# Mutating a helical minibinder against S-adenosylmethionine decarboxylase

The starting design is a 66-residue minibinder that lays two helices against a largely helical surface of S-adenosylmethionine decarboxylase from a viral metagenome.

Target sequence: MNSSHPIITKGTHIILDLKEIENNEILKYEKDIREILDIISIEFKLNVVGRIIHQFEPFGVTGVYVLSESHLSIHTFVEEKKIAMDLYTCKDFDENERLITFIKNIFNPCVCDYKIIDR

Starting binder: NESSEILRLLIRLRRAIQRVRKALEDSGADGEENRDLYEALERLEEAFRALFRAYVRRRAAEAENQ

Structure prediction before any mutation:
């Protein structure tokens, strides 16, 4: 068994729910969410290789950023003042708690529920 | 609702900076003749990140005082 080993991709999956967001205007439009996701990606040196962002009518955004080794996604629920995010980070990323705190301080929710899952 | 306005202004500022970068790139300005512009733009982008970080820290401090 010593002569073979599979390539194992390991990472951390963050499931993040932000609730009771006072400024729900920022949740409405793709252009605002895109800037916020880009700010996050640059701050944490996440290498974005693709973006798909969809504007729902009259409001609401779903965005998926493909990162070189991972992904970042967001769903806004404007009337419910909520955001659902999932972030898959690779094993070399050691800033999960700072990332969660940074996102929380952007949106200023009254409730931030998150789960960190080793994969 | 001053905190909400600041966030919106920061988002608009970032968009403006990125529009400048895109305009330079679309004009084919990738040679040495535009090196000073790209270097200045990089410093501006770094300053924006520092400003946004400071804003985020201010939000954290405000939440603590609630």
């Amino acid at each position: 068994m010593n002569s073979s080993h599979p390539i194992i991709t390991k990472g951390t999956h963050i499931i993040l729910d932000l609730k009771e967001i006072e400024n729900n205007e920022i949740l409405k439009y793709e252009k605002d969410i895109r800037e916020i996701l880009d700010i996050i990606s640059i701050e944490f040196k996440l290498n974005v290789v693709g973006r798909i962002i969809h504007q729902f009518e009259p409001f609401g955004v779903t965005g998926v950023y493909v990162l070189s080794e991972s992904h970042l996604s967001i769903h806004t629920f404007v009337e419910e003042k909520k955001i659902a995010m999932d972030l898959y980070t690779c094993k070399d990323f050691d800033e999960n708690e700072r990332l969660i705190t940074f996102i929380k301080n952007i949106f200023n929710p009254c409730v931030c529920d998150y789960k960190i899952i080793d994969r | 609702n001053e905190s909400s306005e600041i966030l919106r202004l920061l988002i608009r500022l970032r968009r403006a900076i990125q529009r400048v970068r895109k305009a330079l790139e679309d004009s084919g300005a990738d040679g040495e003749e535009n090196r000073d512009l790209y270097e200045a733009l990089e410093r501006l982008e770094e300053a924006f990140r520092a400003l946004f970080r400071a804003y985020v820290r201010r939000r954290a401090a405000e939440a603590e005082n609630q």

On the binder's first helix, Ile11 rests against target Ile26, Glu35 and Ile36, while Arg14 forms salt bridges with target Glu35 and Asp38. On the second, Phe48, Phe52 and Val56 cover a hydrophobic patch made of target Ile39, Phe102 and Ile106, and Arg53 pairs with target Glu43.

All structures and outcomes here come from computation, with no affinity measured. Mutations are always in the binder, and each mutant is compared with its parent, the best design up to that point.

## Val56 to Ile

Val56, on the second helix, contacts target Phe102 and Asn105. Lengthening it to Ile gives a predicted gain. Ile keeps those partners and reaches target Ile106, although Arg14 stops packing against target Asp38. The extra methylene probably fills the hydrophobic patch better, and this mutant becomes the parent.

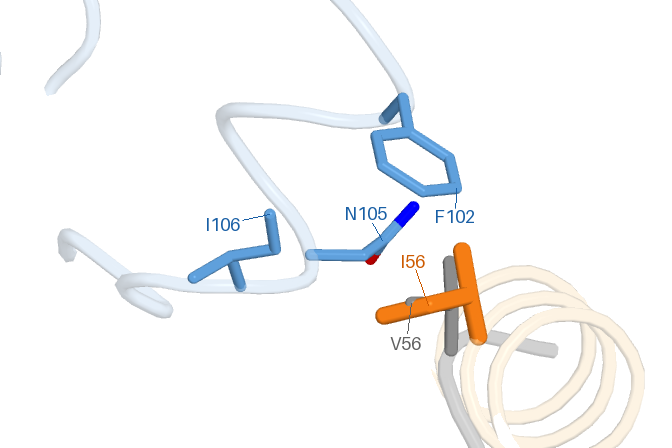
Val56 to Ile beside target Phe102, Asn105 and Ile106, with the old side chain gray, the new one orange and target residues blue. The close-ups each come from a single predicted structure, whose polar contacts are dashed; a bond that most other predictions lack is treated as absent in the text.

## Leu7 to Lys and Arg53 to Lys

Leu7, on the first helix, leans on target Ile106, and Arg53 pairs with target Glu43. Making both Lys is computed to be strongly unfavorable, leaving no reliable binding pose. A charge beside Ile106 could be costly, but the two effects cannot be separated.

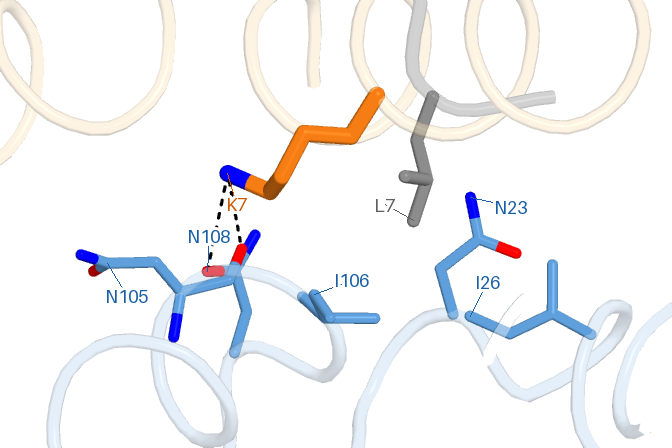
Leu7 to Lys, with target Ile26, Asn105 and Ile106.

## Arg53 to His and Ala60 to Leu

Here His replaces the arginine paired with target Glu43, and Leu replaces Ala60, which just grazes target Asn105. The result is a large predicted loss, with no trustworthy placement of the binder. Short and mostly neutral, His would struggle to maintain the salt bridge, though Leu60 may also contribute.

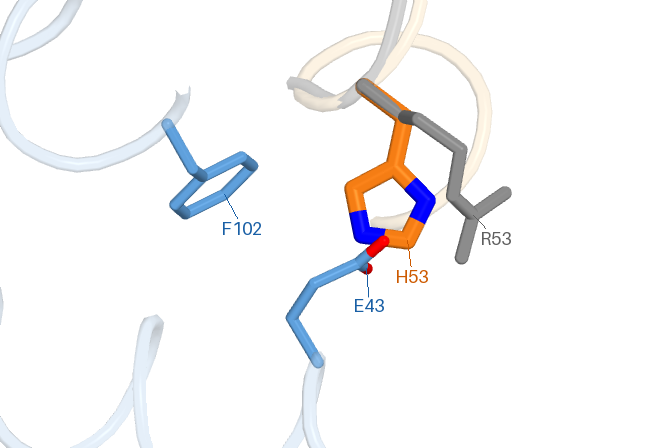
Arg53 to His, overlaid on the parent's pose, with target Glu43 and Phe102.

## Leu7 to Phe, Arg14 to Lys and Ile56 to Phe

Leu7 and Ile56 both touch target Ile106, while Arg14 bridges target Glu35 and Asp38. Together these mutations are expected to reduce affinity sharply, and the binding mode becomes uncertain. The new rings may crowd the patch, or Lys may span the acids poorly.

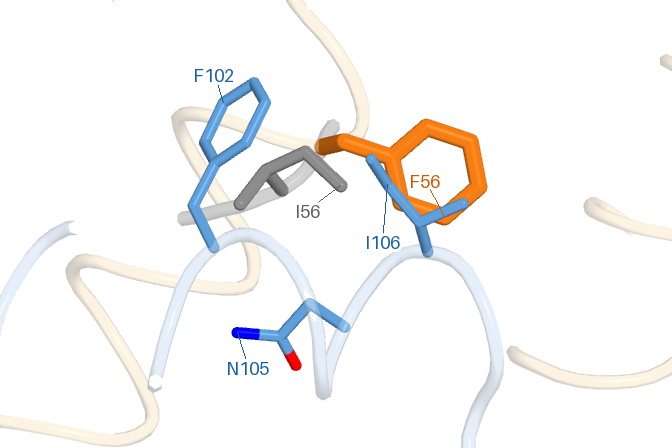
Ile56 to Phe, with target Phe102, Asn105 and Ile106.

## Ser4 to Pro, Gln18 to Arg and Ala60 to Glu

Ser4 sits against target Asn23, Gln18 has no persistent partner, and Ala60 brushes target Asn105. The combination is computed to be favorable, and all three mutations are carried forward.

Pro4 stays on Asn23 and Glu60 meets target Thr101. Arg18 forms a salt bridge with target Glu35 and lies against target Arg34 despite their like charges. Elsewhere, Arg14 and Arg49 regain contact with target Asp38 and Ile42, respectively. The added salt bridge is a plausible cause, but no mutant isolates it.

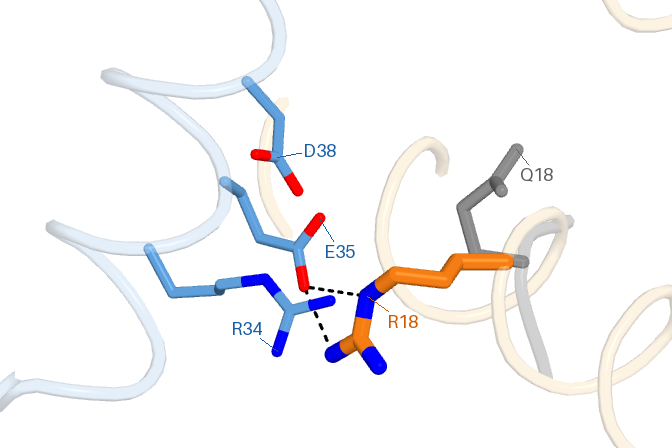
Gln18 to Arg, with target Arg34, Glu35 and Asp38.

## Leu7 to Met and Phe52 to His

Leu7 now only skims target Ile26 and Ile106, whereas Phe52 nestles among target Ile39, Phe102 and Ile106. Changing them to Met and His brings a large predicted loss and no dependable pose. I suspect the polar imidazole in such oily surroundings, without being able to exclude Met7.

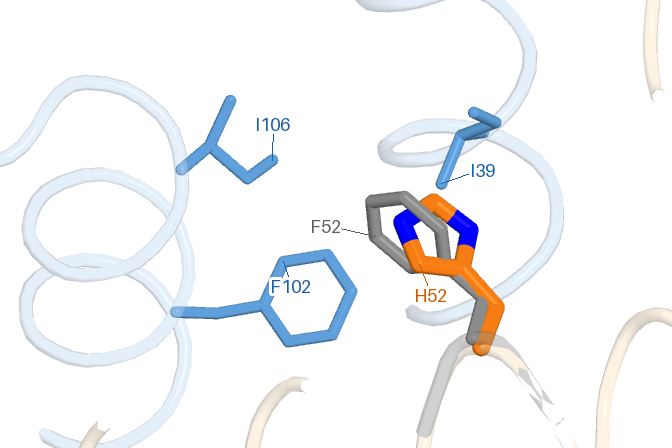
Phe52 to His, overlaid on the parent's pose, with target Ile39, Phe102 and Ile106.

## Pro4 to Asp, Ile11 to His and Ile56 to Ser

Pro4 touches target Asn23, Ile11 meets target Asp32, Glu35 and Ile36, and Ile56 covers target Phe102, Asn105 and Ile106. This mutant is expected to reduce affinity greatly. The binder shifts, and none of the new residues holds a stable contact. Arg14 also leaves target Ile39, and Arg15 leaves target Lys31. Making nonpolar contacts polar on both helices probably undermines the seating.

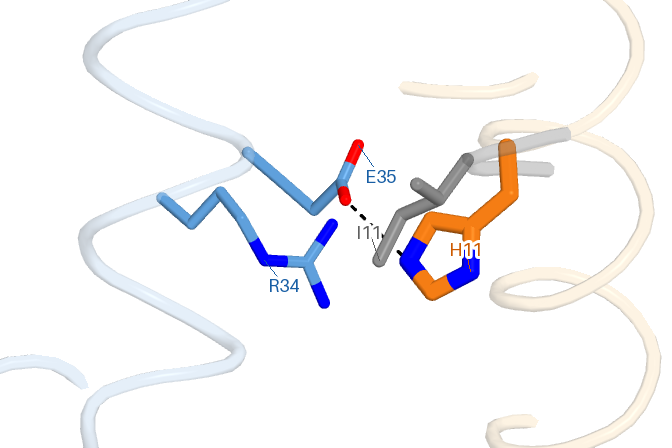
Ile11 to His, with the parent overlaid on the mutant's pose, beside target Arg34 and Glu35.

## Ala63 to Asn

Ala63, near the end of the second helix, has no regular target partner. With Asn, predicted binding is essentially unchanged, so the parent stays. Asn63 does hydrogen-bond to target Asn105, but a bond at the rim may merely replace one with water.

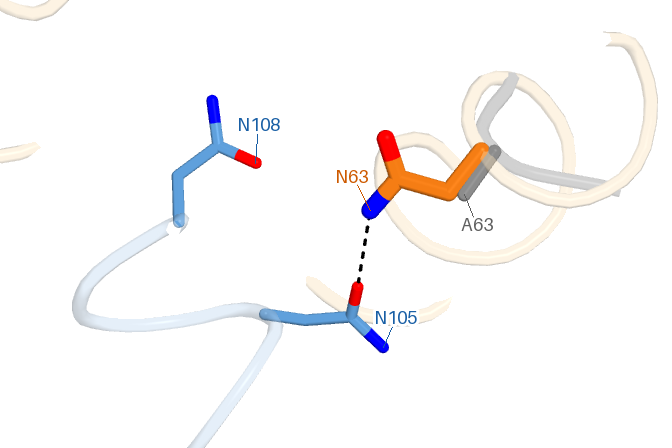
Ala63 to Asn, with target Asn105 and Asn108.

## Arg14 to Tyr

Arg14 pairs with target Glu35 and Asp38 and rests on target Ile39. Tyr alone is computed to be highly unfavorable, and no convincing pose emerges. A neutral, rigid ring cannot form those salt bridges, although the earlier mutant containing Lys14 leaves open whether positive charge alone would suffice.

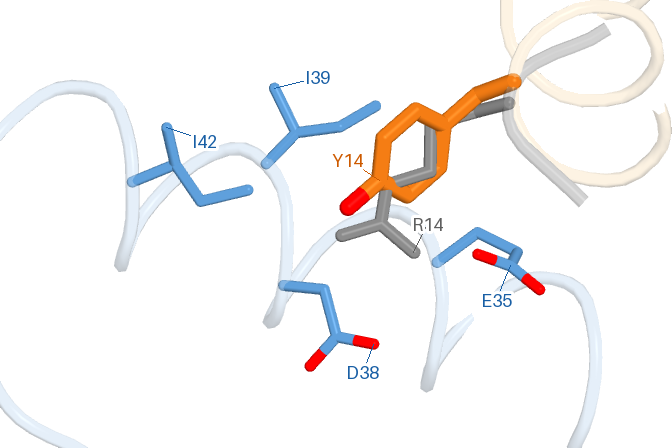
Arg14 to Tyr, with target Glu35, Asp38, Ile39 and Ile42.

## Arg15 to His

In this parent, Arg15 hydrogen-bonds to the backbone of target Lys31 and forms salt bridges with target Asp32 and Glu35. His produces a large predicted loss. It still touches Lys31 and Glu35 and hydrogen-bonds to the latter, but the backbone bond and salt bridges disappear. Arginine's reach and charged guanidinium group seem to matter more than simply occupying the space.

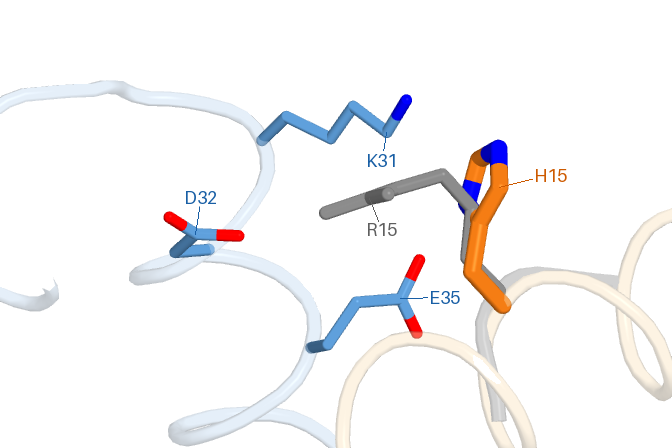
Arg15 to His, with target Lys31, Asp32 and Glu35.

## Lys22 to Glu and Arg49 to Met

Lys22, on the first helix, makes no lasting target contact, and Arg49, on the second, lies against target Ile42. The pair is expected to enhance affinity and passes into the parent.

Met49 spreads across target Ile39, Ile42 and Glu43, Glu22 lightly touches target Arg34, and Arg14 again loses its packing on target Asp38. Methionine plausibly suits the isoleucines better than a charged residue does, while Glu22 may ease repulsion near Arg34. Their shares are unresolved.

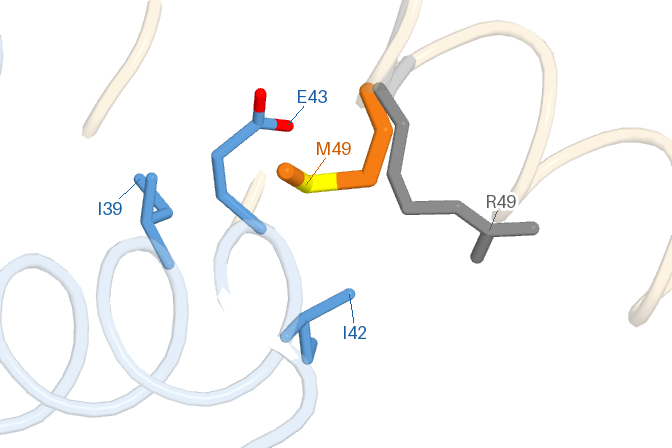
Arg49 to Met, with target Ile39, Ile42 and Glu43.

## Arg15 to Glu, Phe52 to Lys and Glu60 to Ile

Arg15 engages target Lys31 and Asp32, Phe52 occupies the hydrophobic patch, and Glu60 touches target Thr101. Replacing all three is computed to be very unfavorable, with the binder's position unresolved. Glu15 would face target acids and Lys52 would put a charge among nonpolar residues, so either could be responsible. Ile60's effect is unknown.

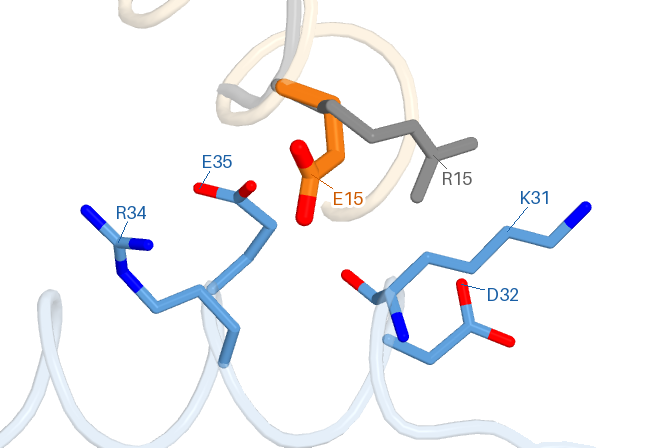
Arg15 to Glu, overlaid on the parent's pose, with target Lys31, Asp32, Arg34 and Glu35.

## Arg15 to Asn and Met49 to Ala

Arg15 reaches target Asp32 and the Lys31 backbone, while Met49 covers target Ile39 and Ile42. Shortening both is expected to reduce affinity substantially, and no credible pose remains. Asn lacks arginine's length and charge, and Ala probably leaves the isoleucines uncovered.

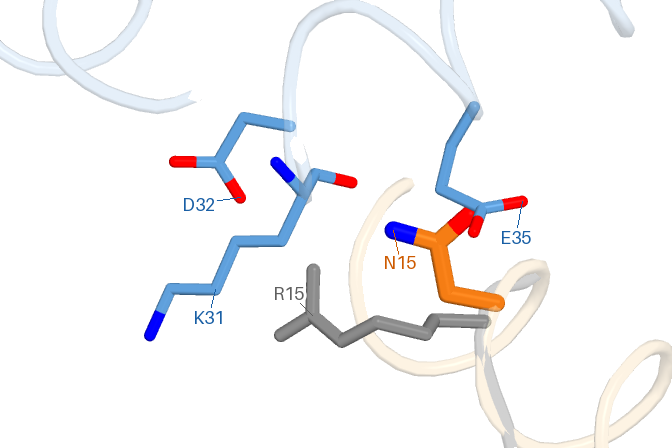
Arg15 to Asn, overlaid on the parent's pose, with target Lys31, Asp32 and Glu35.

## Ile11 to Leu and Arg59 to Asn

Ile11 contacts target Asp32, Glu35 and Ile36. Arg59, on the second helix, lies along target Asn105 and hydrogen-bonds to its backbone. The double mutant is computed to be neutral and is not kept. Leu11 gives up Glu35, Leu7 settles onto target Ile26, and Asn59 keeps the backbone bond with less packing. Apparently enough of the original chemistry survives at both sites.

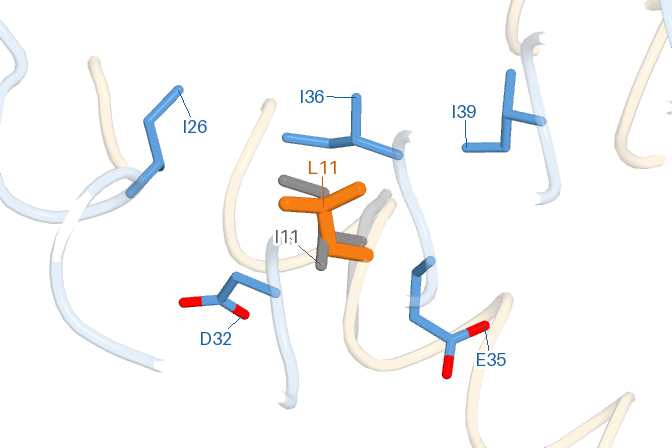
Ile11 to Leu, with target Ile26, Asp32, Glu35, Ile36 and Ile39.

## Arg15 to Glu and Arg53 to Lys

These arginines pair with target Asp32 and Glu43, respectively. Exchanging them gives a large predicted loss. Lys53 preserves its salt bridge, whereas Glu15 loses Asp32 and Lys31 and only rests against target Glu35. That points toward the charge reversal at position 15, in line with the His mutant, although Lys53 is never tested alone.

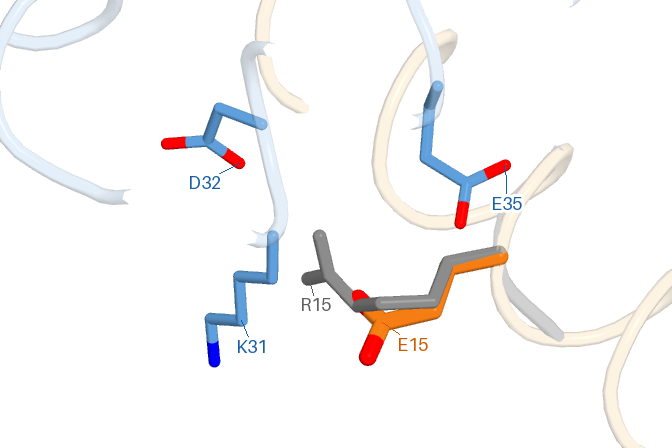
Arg15 to Glu, with target Lys31, Asp32 and Glu35.

## Ser3 to Ala, Ile11 to Leu and Arg59 to Asn

Ser3, early in the first helix, has no consistent target partner, while Ile11 and Arg59 meet target Ile36 and Asn105, respectively. Predicted affinity scarcely moves, and the parent stands. Ala3 also stays clear of the target and the other contacts repeat those of the Leu11 and Asn59 pair, suggesting that Ala3 adds little.

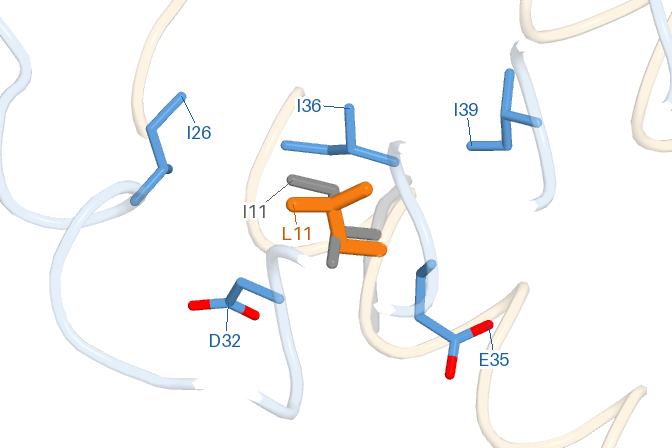
Ile11 to Leu, with target Ile26, Asp32, Glu35, Ile36 and Ile39.

## Gly31 to Pro, Glu33 to Arg and Arg59 to Asn

Binder Gly31 and Glu33 lie in the connecting loop without steady target contacts, and Arg59 bonds to the backbone of target Asn105. This combination yields no appreciable predicted change and is set aside. The loop stays disengaged, and Asn59 retains the bond. Leu7 gains target Ile26 while Arg14 loses its salt bridge to target Glu35, changes that may offset each other.

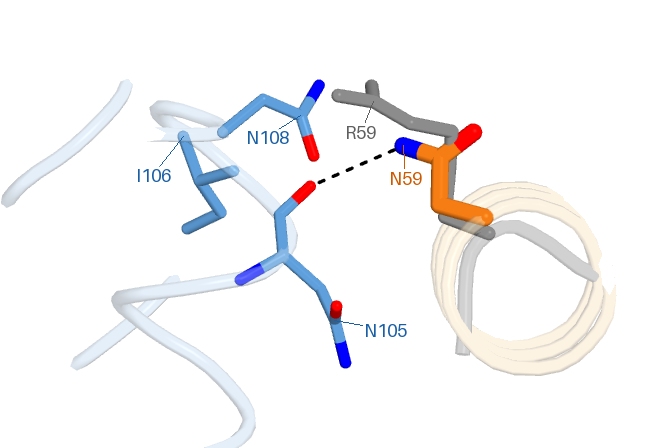
Arg59 to Asn, with target Asn105, Ile106 and Asn108.

## The resulting design

The best design carries Ser4 to Pro, Gln18 to Arg, Lys22 to Glu, Arg49 to Met, Val56 to Ile and Ala60 to Glu. It shows a large predicted gain over the start, and its interface is modelled with confidence.

Final binder: NESPEILRLLIRLRRAIRRVREALEDSGADGEENRDLYEALERLEEAFMALFRAYIRRREAEAENQ

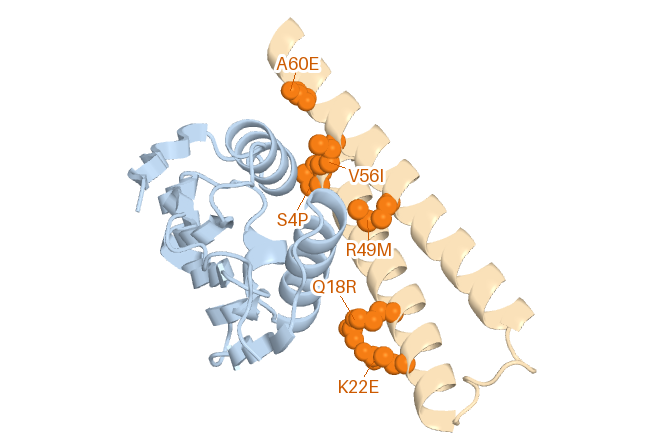
The final complex, with the target pale blue, the binder pale orange and the side chains that differ from the start as orange spheres.

## What this target wants from a binder

The predictions favor arginines on the first helix facing target Asp32, Glu35 and Asp38. The evidence is firmest for binder Arg14 and Arg15, where single replacements cause large predicted losses. Arg18 extends this network, though its benefit is not isolated. Nearby, position 11 suits Ile or Leu against target Ile36.

On the second helix, they favor nonpolar coverage of target Ile39, Ile42, Phe102 and Ile106 by Phe48, Met49, Phe52 and Ile56, with Arg53 pairing with target Glu43 alongside. Ile in place of Val56 is the only gain traced to a single mutation. Positions 3, 31, 33, 59 and 63 tolerate the changes tried.

The models argue against shortening Arg15, reversing its charge or making position 14 aromatic. On the less direct evidence of combined mutations, they also disfavor polar residues at positions 11, 52 and 56, and replacing Leu7 or Arg53.